The target is an Arc-like DNA binding domain-containing protein from an unclassified Clostridium.

Target sequence: MNKLKIPENHSGISKTLRLPENIVEKVQTLANLKNLSFNRTIISLLEFSLENLDDTDKEILNNTLN

Starting binder sequence: SPKYVEVTIEIPSSYSERTRKKLAFLLDFADEYFREAEEEGEEPEYEEEEGEESAALALGFAAIVKSKRGRRIFRRVARRAAQ

The two are predicted to dock like this:
Amino acid sequence: MNKLKIPENHSGISKTLRLPENIVEKVQTLANLKNLSFNRTIISLLEFSLENLDDTDKEILNNTLN
Amino acid sequence: SPKYVEVTIEIPSSYSERTRKKLAFLLDFADEYFREAEEEGEEPEYEEEEGEESAALALGFAAIVKSKRGRRIFRRVARRAAQ
Repeated sequence: MNKLKIPENHSGISKTLRLPENIVEKVQTLANLKNLSFNRTIISLLEFSLENLDDTDKEILNNTLN
Repeated sequence: SPKYVEVTIEIPSSYSERTRKKLAFLLDFADEYFREAEEEGEEPEYEEEEGEESAALALGFAAIVKSKRGRRIFRRVARRAAQ
């Protein structure tokens, strides 16, 4: 019987982020408008930021995260 | 001085490992950017641009990366991660 105790197979990476309160309020407002959680809204904004990095910064990021 | 809060962001496991690392990098970058701004008593500038359009908020995050402070911090965080 192959029994392996794996703690949790979920959680990805969890990060704590310091943000100005007014930015948090704007993100929450956007989340409400889009019917998304606060977390999902932040992730979506970051995905947009990744797409809008210039080529030099994209290359730096790709090389750093081998 | 402006008020800052801490939030916790979880990156879903449905993303590829490489994408999760890129998102984690951006979270580390943003945390350092705002922590430096808080220590210096500065307000983030991107907020002054427009109203509350979803595009304005998304562009504000992208503008932080392109700002002079943001570029310096971005490269610094990247160099640390490479070591």

All structures and effects described here come from computation, not from experiment.

The first mutant is Tyr4→Val/Phe74→Asn. Binder Tyr4 lies against target Arg18, Leu19 and Pro20, and Phe74, in the third helix, against target Leu53, Asp57 and Ile60. The pair merits a look because it is predicted to impair binding severely. Val4 reaches only target Leu19, and Asn74 makes no stable contact. Losing two broad aromatic surfaces probably explains the drop, and the starting design remains the template.

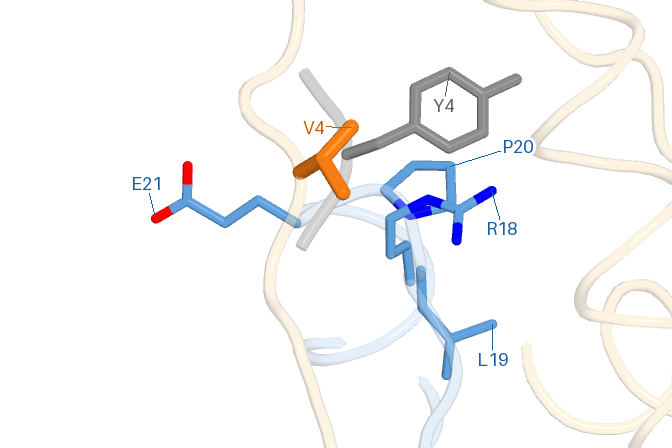
Tyr4→Val beside target Arg18, Leu19 and Pro20, with the old side chain gray, the new one orange and target residues blue. Each close-up shows one of several predicted models, with close polar atoms joined by dashes; the text follows the consensus of the predictions, so the two can differ.

Next comes Ile9→Arg/Glu10→Leu/Ala62→Pro. On the binder's first strand, Ile9 nestles among target Phe38, Asn39, Ile42 and Ile43, and the Glu10 backbone hydrogen-bonds to target Asn39. Ala62 grazes target Phe48, Ser49 and Asn52. This variant behaves as a compromised binder in the model. Of those four packing partners Arg9 retains only Ile42, Leu10 trades the hydrogen bond for contact with target Gly12, and Pro62 loses touch. Charge likely suits the greasy pocket poorly, and proline may strain the second helix.

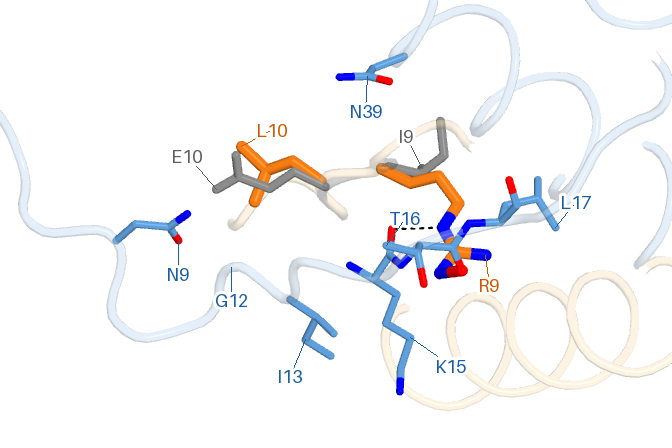
Ile9→Arg/Glu10→Leu near target Gly12, Lys15 and Asn39.

Glu10→Thr/Leu23→Ala/Phe34→Tyr pairs another replacement of Glu10 with two in the first helix, where Leu23 contacts target Leu46 and Leu50, and Phe34 covers target Leu19, Pro20 and Ile23. Its predicted binding falls short of the template's. Thr10 adds a hydrogen bond to target Ser14, but Ala23 only brushes target Ile43, and Tyr34 exchanges target Ile23 for Arg18. The lost nonpolar packing may outweigh the polar gain.

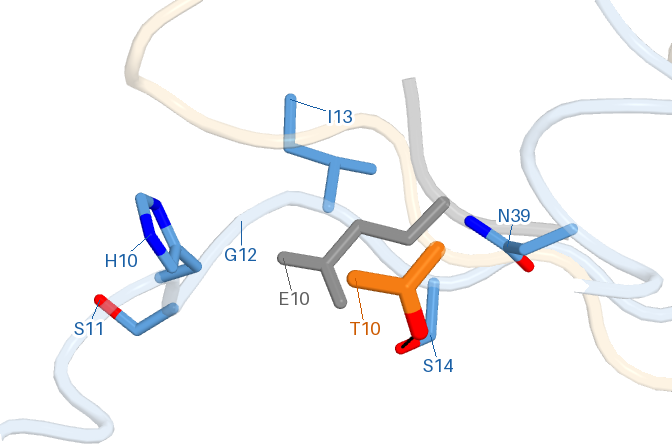
Glu10→Thr near target Gly12, Ser14 and Asn39.

Phe25→Asp/Phe34→Trp alters the ring resting on target Leu61 and the one covering target Leu19, Pro20 and Ile23. If both are introduced, binding is expected to weaken. Asp25 scarcely reaches target Leu65, while Trp34 gains target Arg18 but leaves Leu19. A carboxylate is probably a poor partner for these leucines, and the larger ring may fit less well.

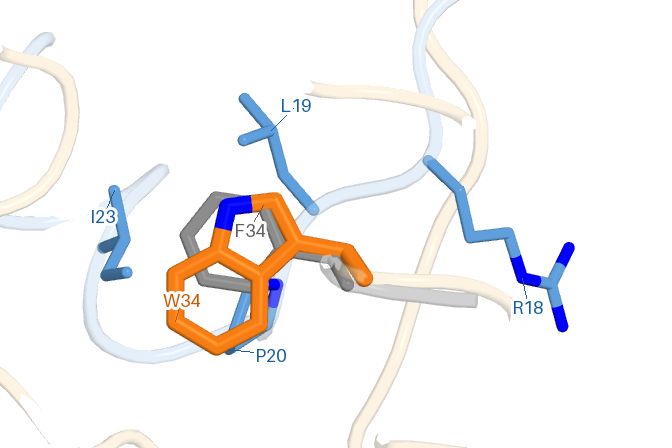
Phe34→Trp beside target Arg18, Leu19, Pro20 and Ile23.

Arg18→Leu/Leu23→Arg/Asp31→Phe lies wholly in the first helix. Binder Arg18 hydrogen-bonds to the backbone of target Asn62, Leu23 meets target Leu46 and Leu50, and Asp31 touches target Leu17 while bonding to the backbone of target Arg18. Per the model, the mutant probably boosts affinity. Leu18 skims target Leu65 and Asn66, and Phe31 lies on target Lys15 and Leu17. Arg23 contacts target Ile43 and forms a salt bridge with Glu47, so its long chain may suit this partly polar spot. All three replacements enter the new template.

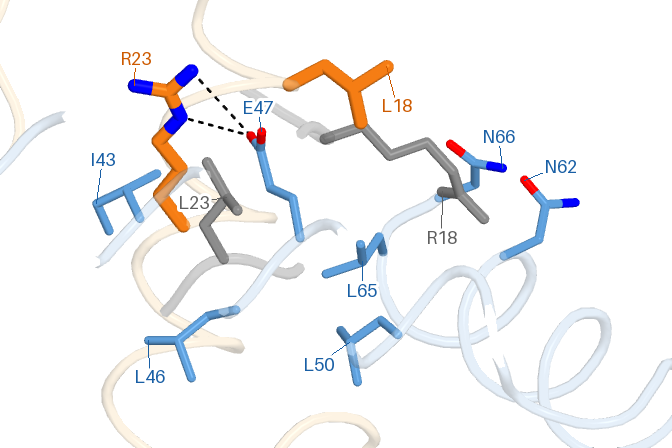
Leu23→Arg/Arg18→Leu with target Ile43, Glu47, Asn62 and Leu65.

Val65→Leu/Ala78→Ile enlarges two binder side chains. Val65 sits against target Ser49, Asn52 and Leu53, and Ala78 is just within reach of target Ile60 and Thr64. Following these replacements, predicted binding is reduced. Leu65 swaps target Asn52 for Leu50, and Ile78 engages target Ile60, Leu61 and Thr64. However, binder Phe25 and Phe29 lose target Leu50, suggesting that the extra bulk disturbs neighboring packing.

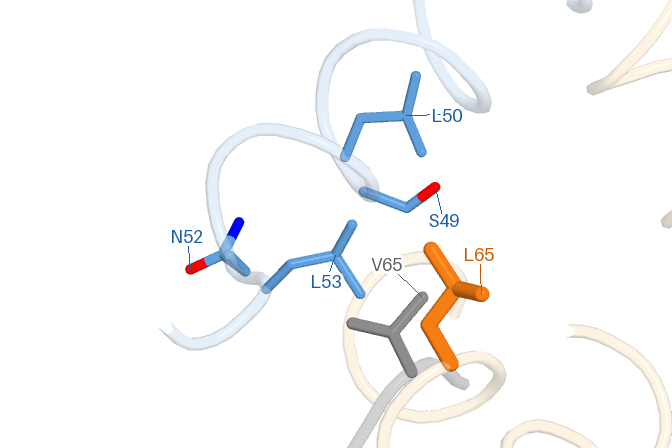
Val65→Leu among target Ser49, Leu50, Asn52 and Leu53.

In Leu27→Gly/Glu53→Asp, the original leucine contacts target Lys15 and Ile43, and the glutamate forms a salt bridge with target Lys26. The mutant deserves attention because it impairs modelled binding. Gly27 makes only glancing contact, Asp53 loses the bridge, and binder Ile9 slips from its pocket. Glycine may leave a cavity and loosen the first helix.

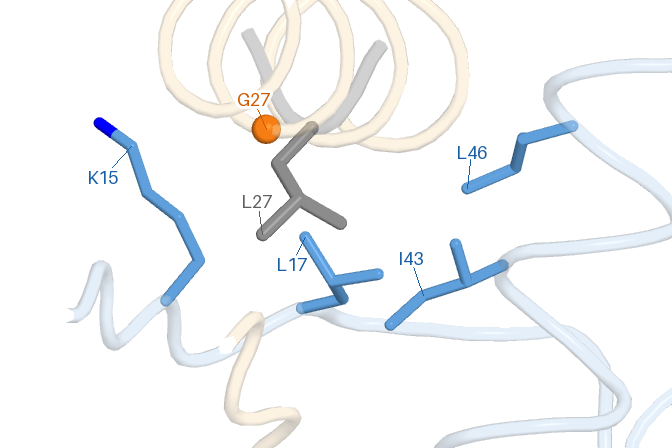
Leu27→Gly near target Lys15, Leu17, Ile43 and Leu46.

Arg23→Met/Gly60→Leu replaces the arginine that engages target Ile43 and Glu47, along with a second-helix glycine that has no stable target contact. The variant is predicted to behave as an improved binder. Met23 gives up the salt bridge but lies across target Ile43, Leu46 and Glu47, while Leu60 reaches target Ile23. Added nonpolar burial is a plausible cause, and leucine may also steady the helix. Both are carried forward as the new template.

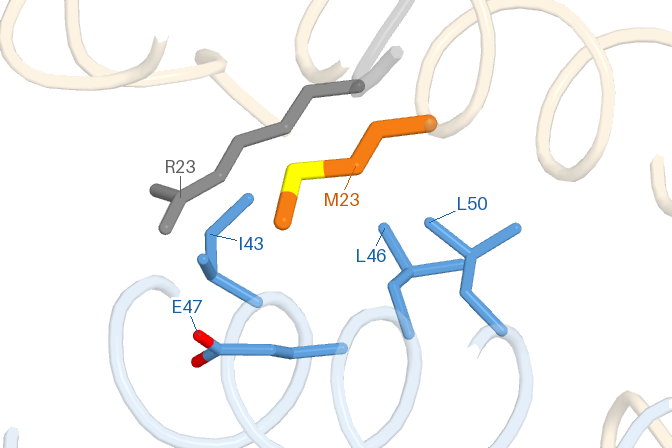
Arg23→Met with target Ile43, Leu46, Glu47 and Leu50.

In Glu48→Leu/Ser54→Glu, the binder's loop residue Glu48 starts out salt-bridged to target Lys26, while Ser54 has no lasting partner. This mutant's computed binding parallels the template's. Leu48 still touches that lysine, and Glu54 contacts target Leu30 and pairs with Lys34. One salt bridge may simply replace another, and the template stays.

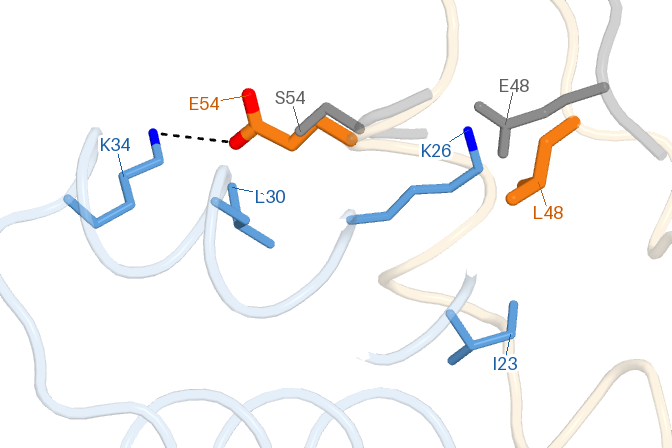
Ser54→Glu/Glu48→Leu near target Lys26, Leu30 and Lys34.

Glu48→Leu/Gly51→Leu/Leu57→Met involves the same glutamate, a loop glycine with no regular contact, and a leucine that spans target Lys26, Val27, Leu30 and Leu45. If these are introduced, binding is expected to stay about the same. Leu48 moves to target Ile23, Leu51 grazes target Lys26, and Met57 keeps only Lys26. The contacts do not explain why these losses are tolerated.

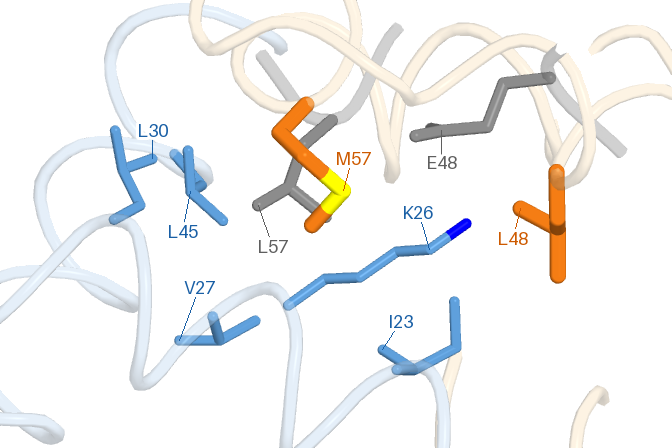
Leu57→Met/Glu48→Leu near target Ile23, Lys26, Val27, Leu30 and Leu45.

Glu6→Asp/Ala58→Gly shortens binder residues that touch target Thr16 and Phe48, respectively. According to the model, it probably does not alter affinity. Asp6 adds a salt bridge with target Arg18, and Gly58 gives up Phe48 for a backbone hydrogen bond to target Ser49. Hydrogen bonds lost at binder Tyr4 and Thr8 may cancel the gains.

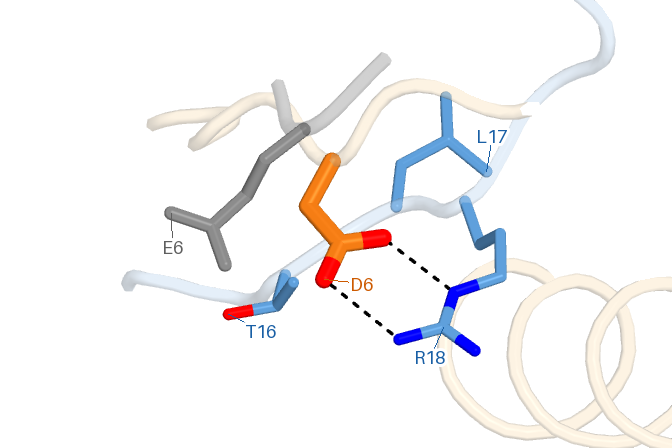
Glu6→Asp beside target Thr16, Leu17 and Arg18.

Phe25→Gly/Phe34→Met returns to the binder rings covering target Leu61 and Leu65, and target Leu19, Pro20 and Ile23. Following these replacements, predicted binding is sharply reduced. Gly25 hardly meets its two leucines, and Met34 loses target Ile23. As with Tyr34 and Trp34, part of the patch goes uncovered, which suggests that phenylalanine fits it best, although position 34 is never changed alone.

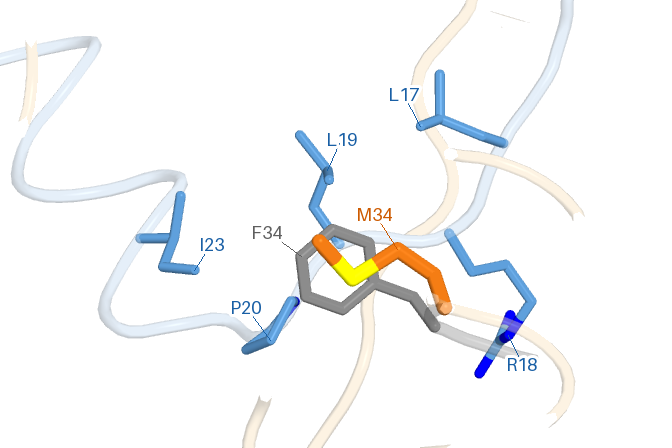
Phe34→Met beside target Leu19, Pro20 and Ile23.

Thr19→Glu/Leu57→Met/Ala58→Gly changes a threonine without a steady target partner, the leucine spanning target Lys26, Val27, Leu30 and Leu45, and the alanine on target Phe48. It is of interest because it leaves predicted binding about where it is. Glu19 also finds no partner, Met57 again holds only target Lys26, and Gly58 bonds to target Ser49. This stretch of the second helix appears forgiving.

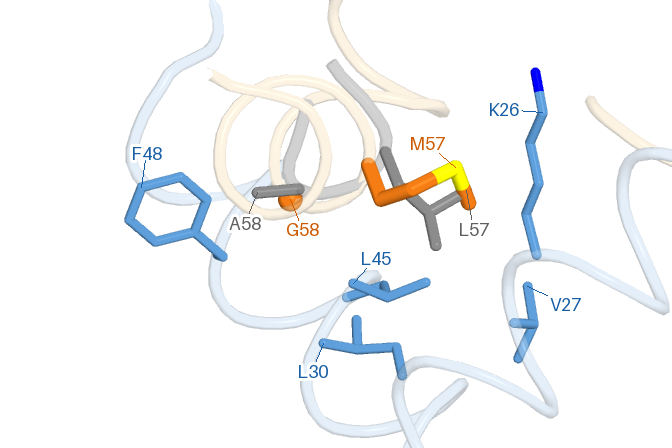
Leu57→Met/Ala58→Gly near target Lys26, Leu30, Leu45 and Phe48.

In Glu10→Asn/Glu48→Asp/Ala78→Glu, the old residues supply a backbone bond to target Asn39, a salt bridge to target Lys26 and faint contact with target Ile60 and Thr64. The variant behaves as the template's equal in the model. Asn10 keeps its backbone bond and adds one to target Ser14, Asp48 disengages, and Glu78 touches target Ile60. The bridge from position 48 seems dispensable.

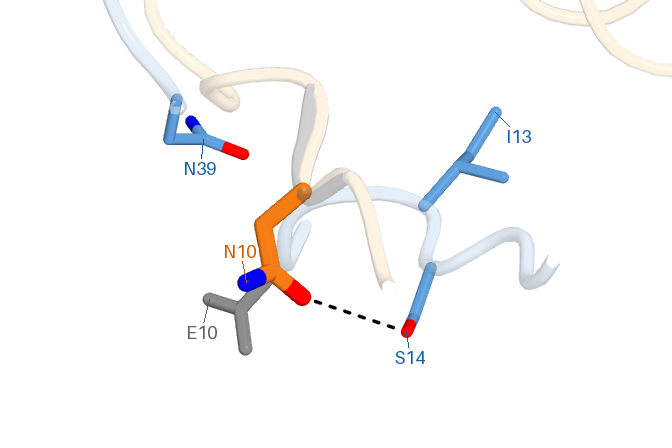
Glu10→Asn with target Ile13, Ser14 and Asn39.

Ser54→Glu/Ala58→Gly combines replacements of the unengaged serine and the alanine on target Phe48. Its predicted binding matches the template's. Glu54 again contacts target Leu30 and pairs with Lys34, and Gly58 bonds to target Ser49. Such polar contacts may gain little over interactions with water.

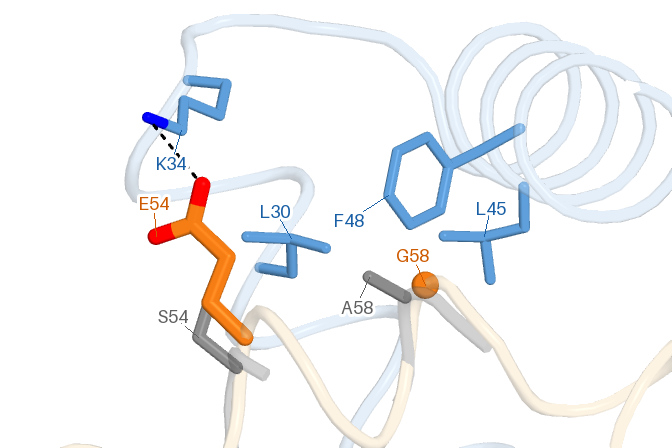
Ala58→Gly/Ser54→Glu near target Leu30, Lys34 and Phe48.

Phe31→Asp/Gly51→Leu/Ala58→Gly replaces the ring on target Leu17, the unengaged loop glycine and the alanine on target Phe48. If these are introduced, binding is expected to change little. Asp31 touches target Leu17 and regains its bond to the backbone of target Arg18, Leu51 meets target Ile23 and Lys26, and Gly58 bonds to target Ser49. Phe31 may therefore be optional, though the other replacements could mask a cost.

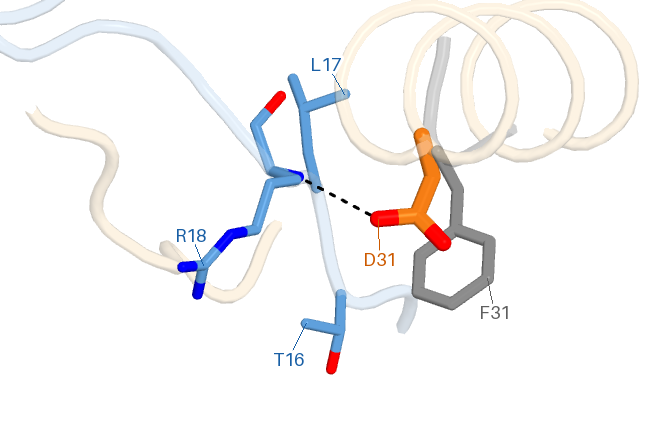
Phe31→Asp beside target Thr16, Leu17 and Arg18.

The best design overall is the template produced by Arg23→Met/Gly60→Leu. It differs from the start by Arg18→Leu/Leu23→Met/Asp31→Phe/Gly60→Leu and is predicted to bind better, with a confidently modelled interface.

Final binder sequence: SPKYVEVTIEIPSSYSELTRKKMAFLLDFAFEYFREAEEEGEEPEYEEEEGEESAALALLFAAIVKSKRGRRIFRRVARRAAQ

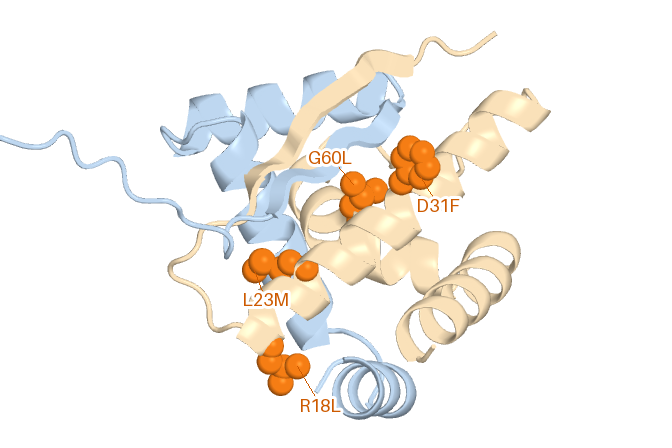
The whole final complex, with the target pale blue, the binder pale orange and side chains that differ from the start as orange spheres.

The predictions favor a binder whose first strand pairs through its backbone with target Ile13, Lys15, Leu17 and Leu19, and whose nonpolar side chains cover the nearby hydrophobic patches. That means Ile9 against target Phe38 and Ile42, Tyr4 and Phe34 around target Leu19 and Pro20, Leu27 on target Lys15 and Leu46, and Phe25 and Phe74 near target Ile60, Leu61 and Leu65. They also favor a long side chain such as methionine at binder position 23, across target Ile43, Leu46 and Glu47, together with Leu60 on target Ile23. Since replacements always come in groups, each individual preference is an inference.

The modelled results argue against shrinking these anchors, placing charge at binder positions 9 or 25, putting proline in the second helix, or enlarging positions 65 and 78 together. Binder positions 6, 48, 51, 54, 57 and 58 appear more tolerant, and new salt bridges from positions 6 and 54 bring no clear predicted gain.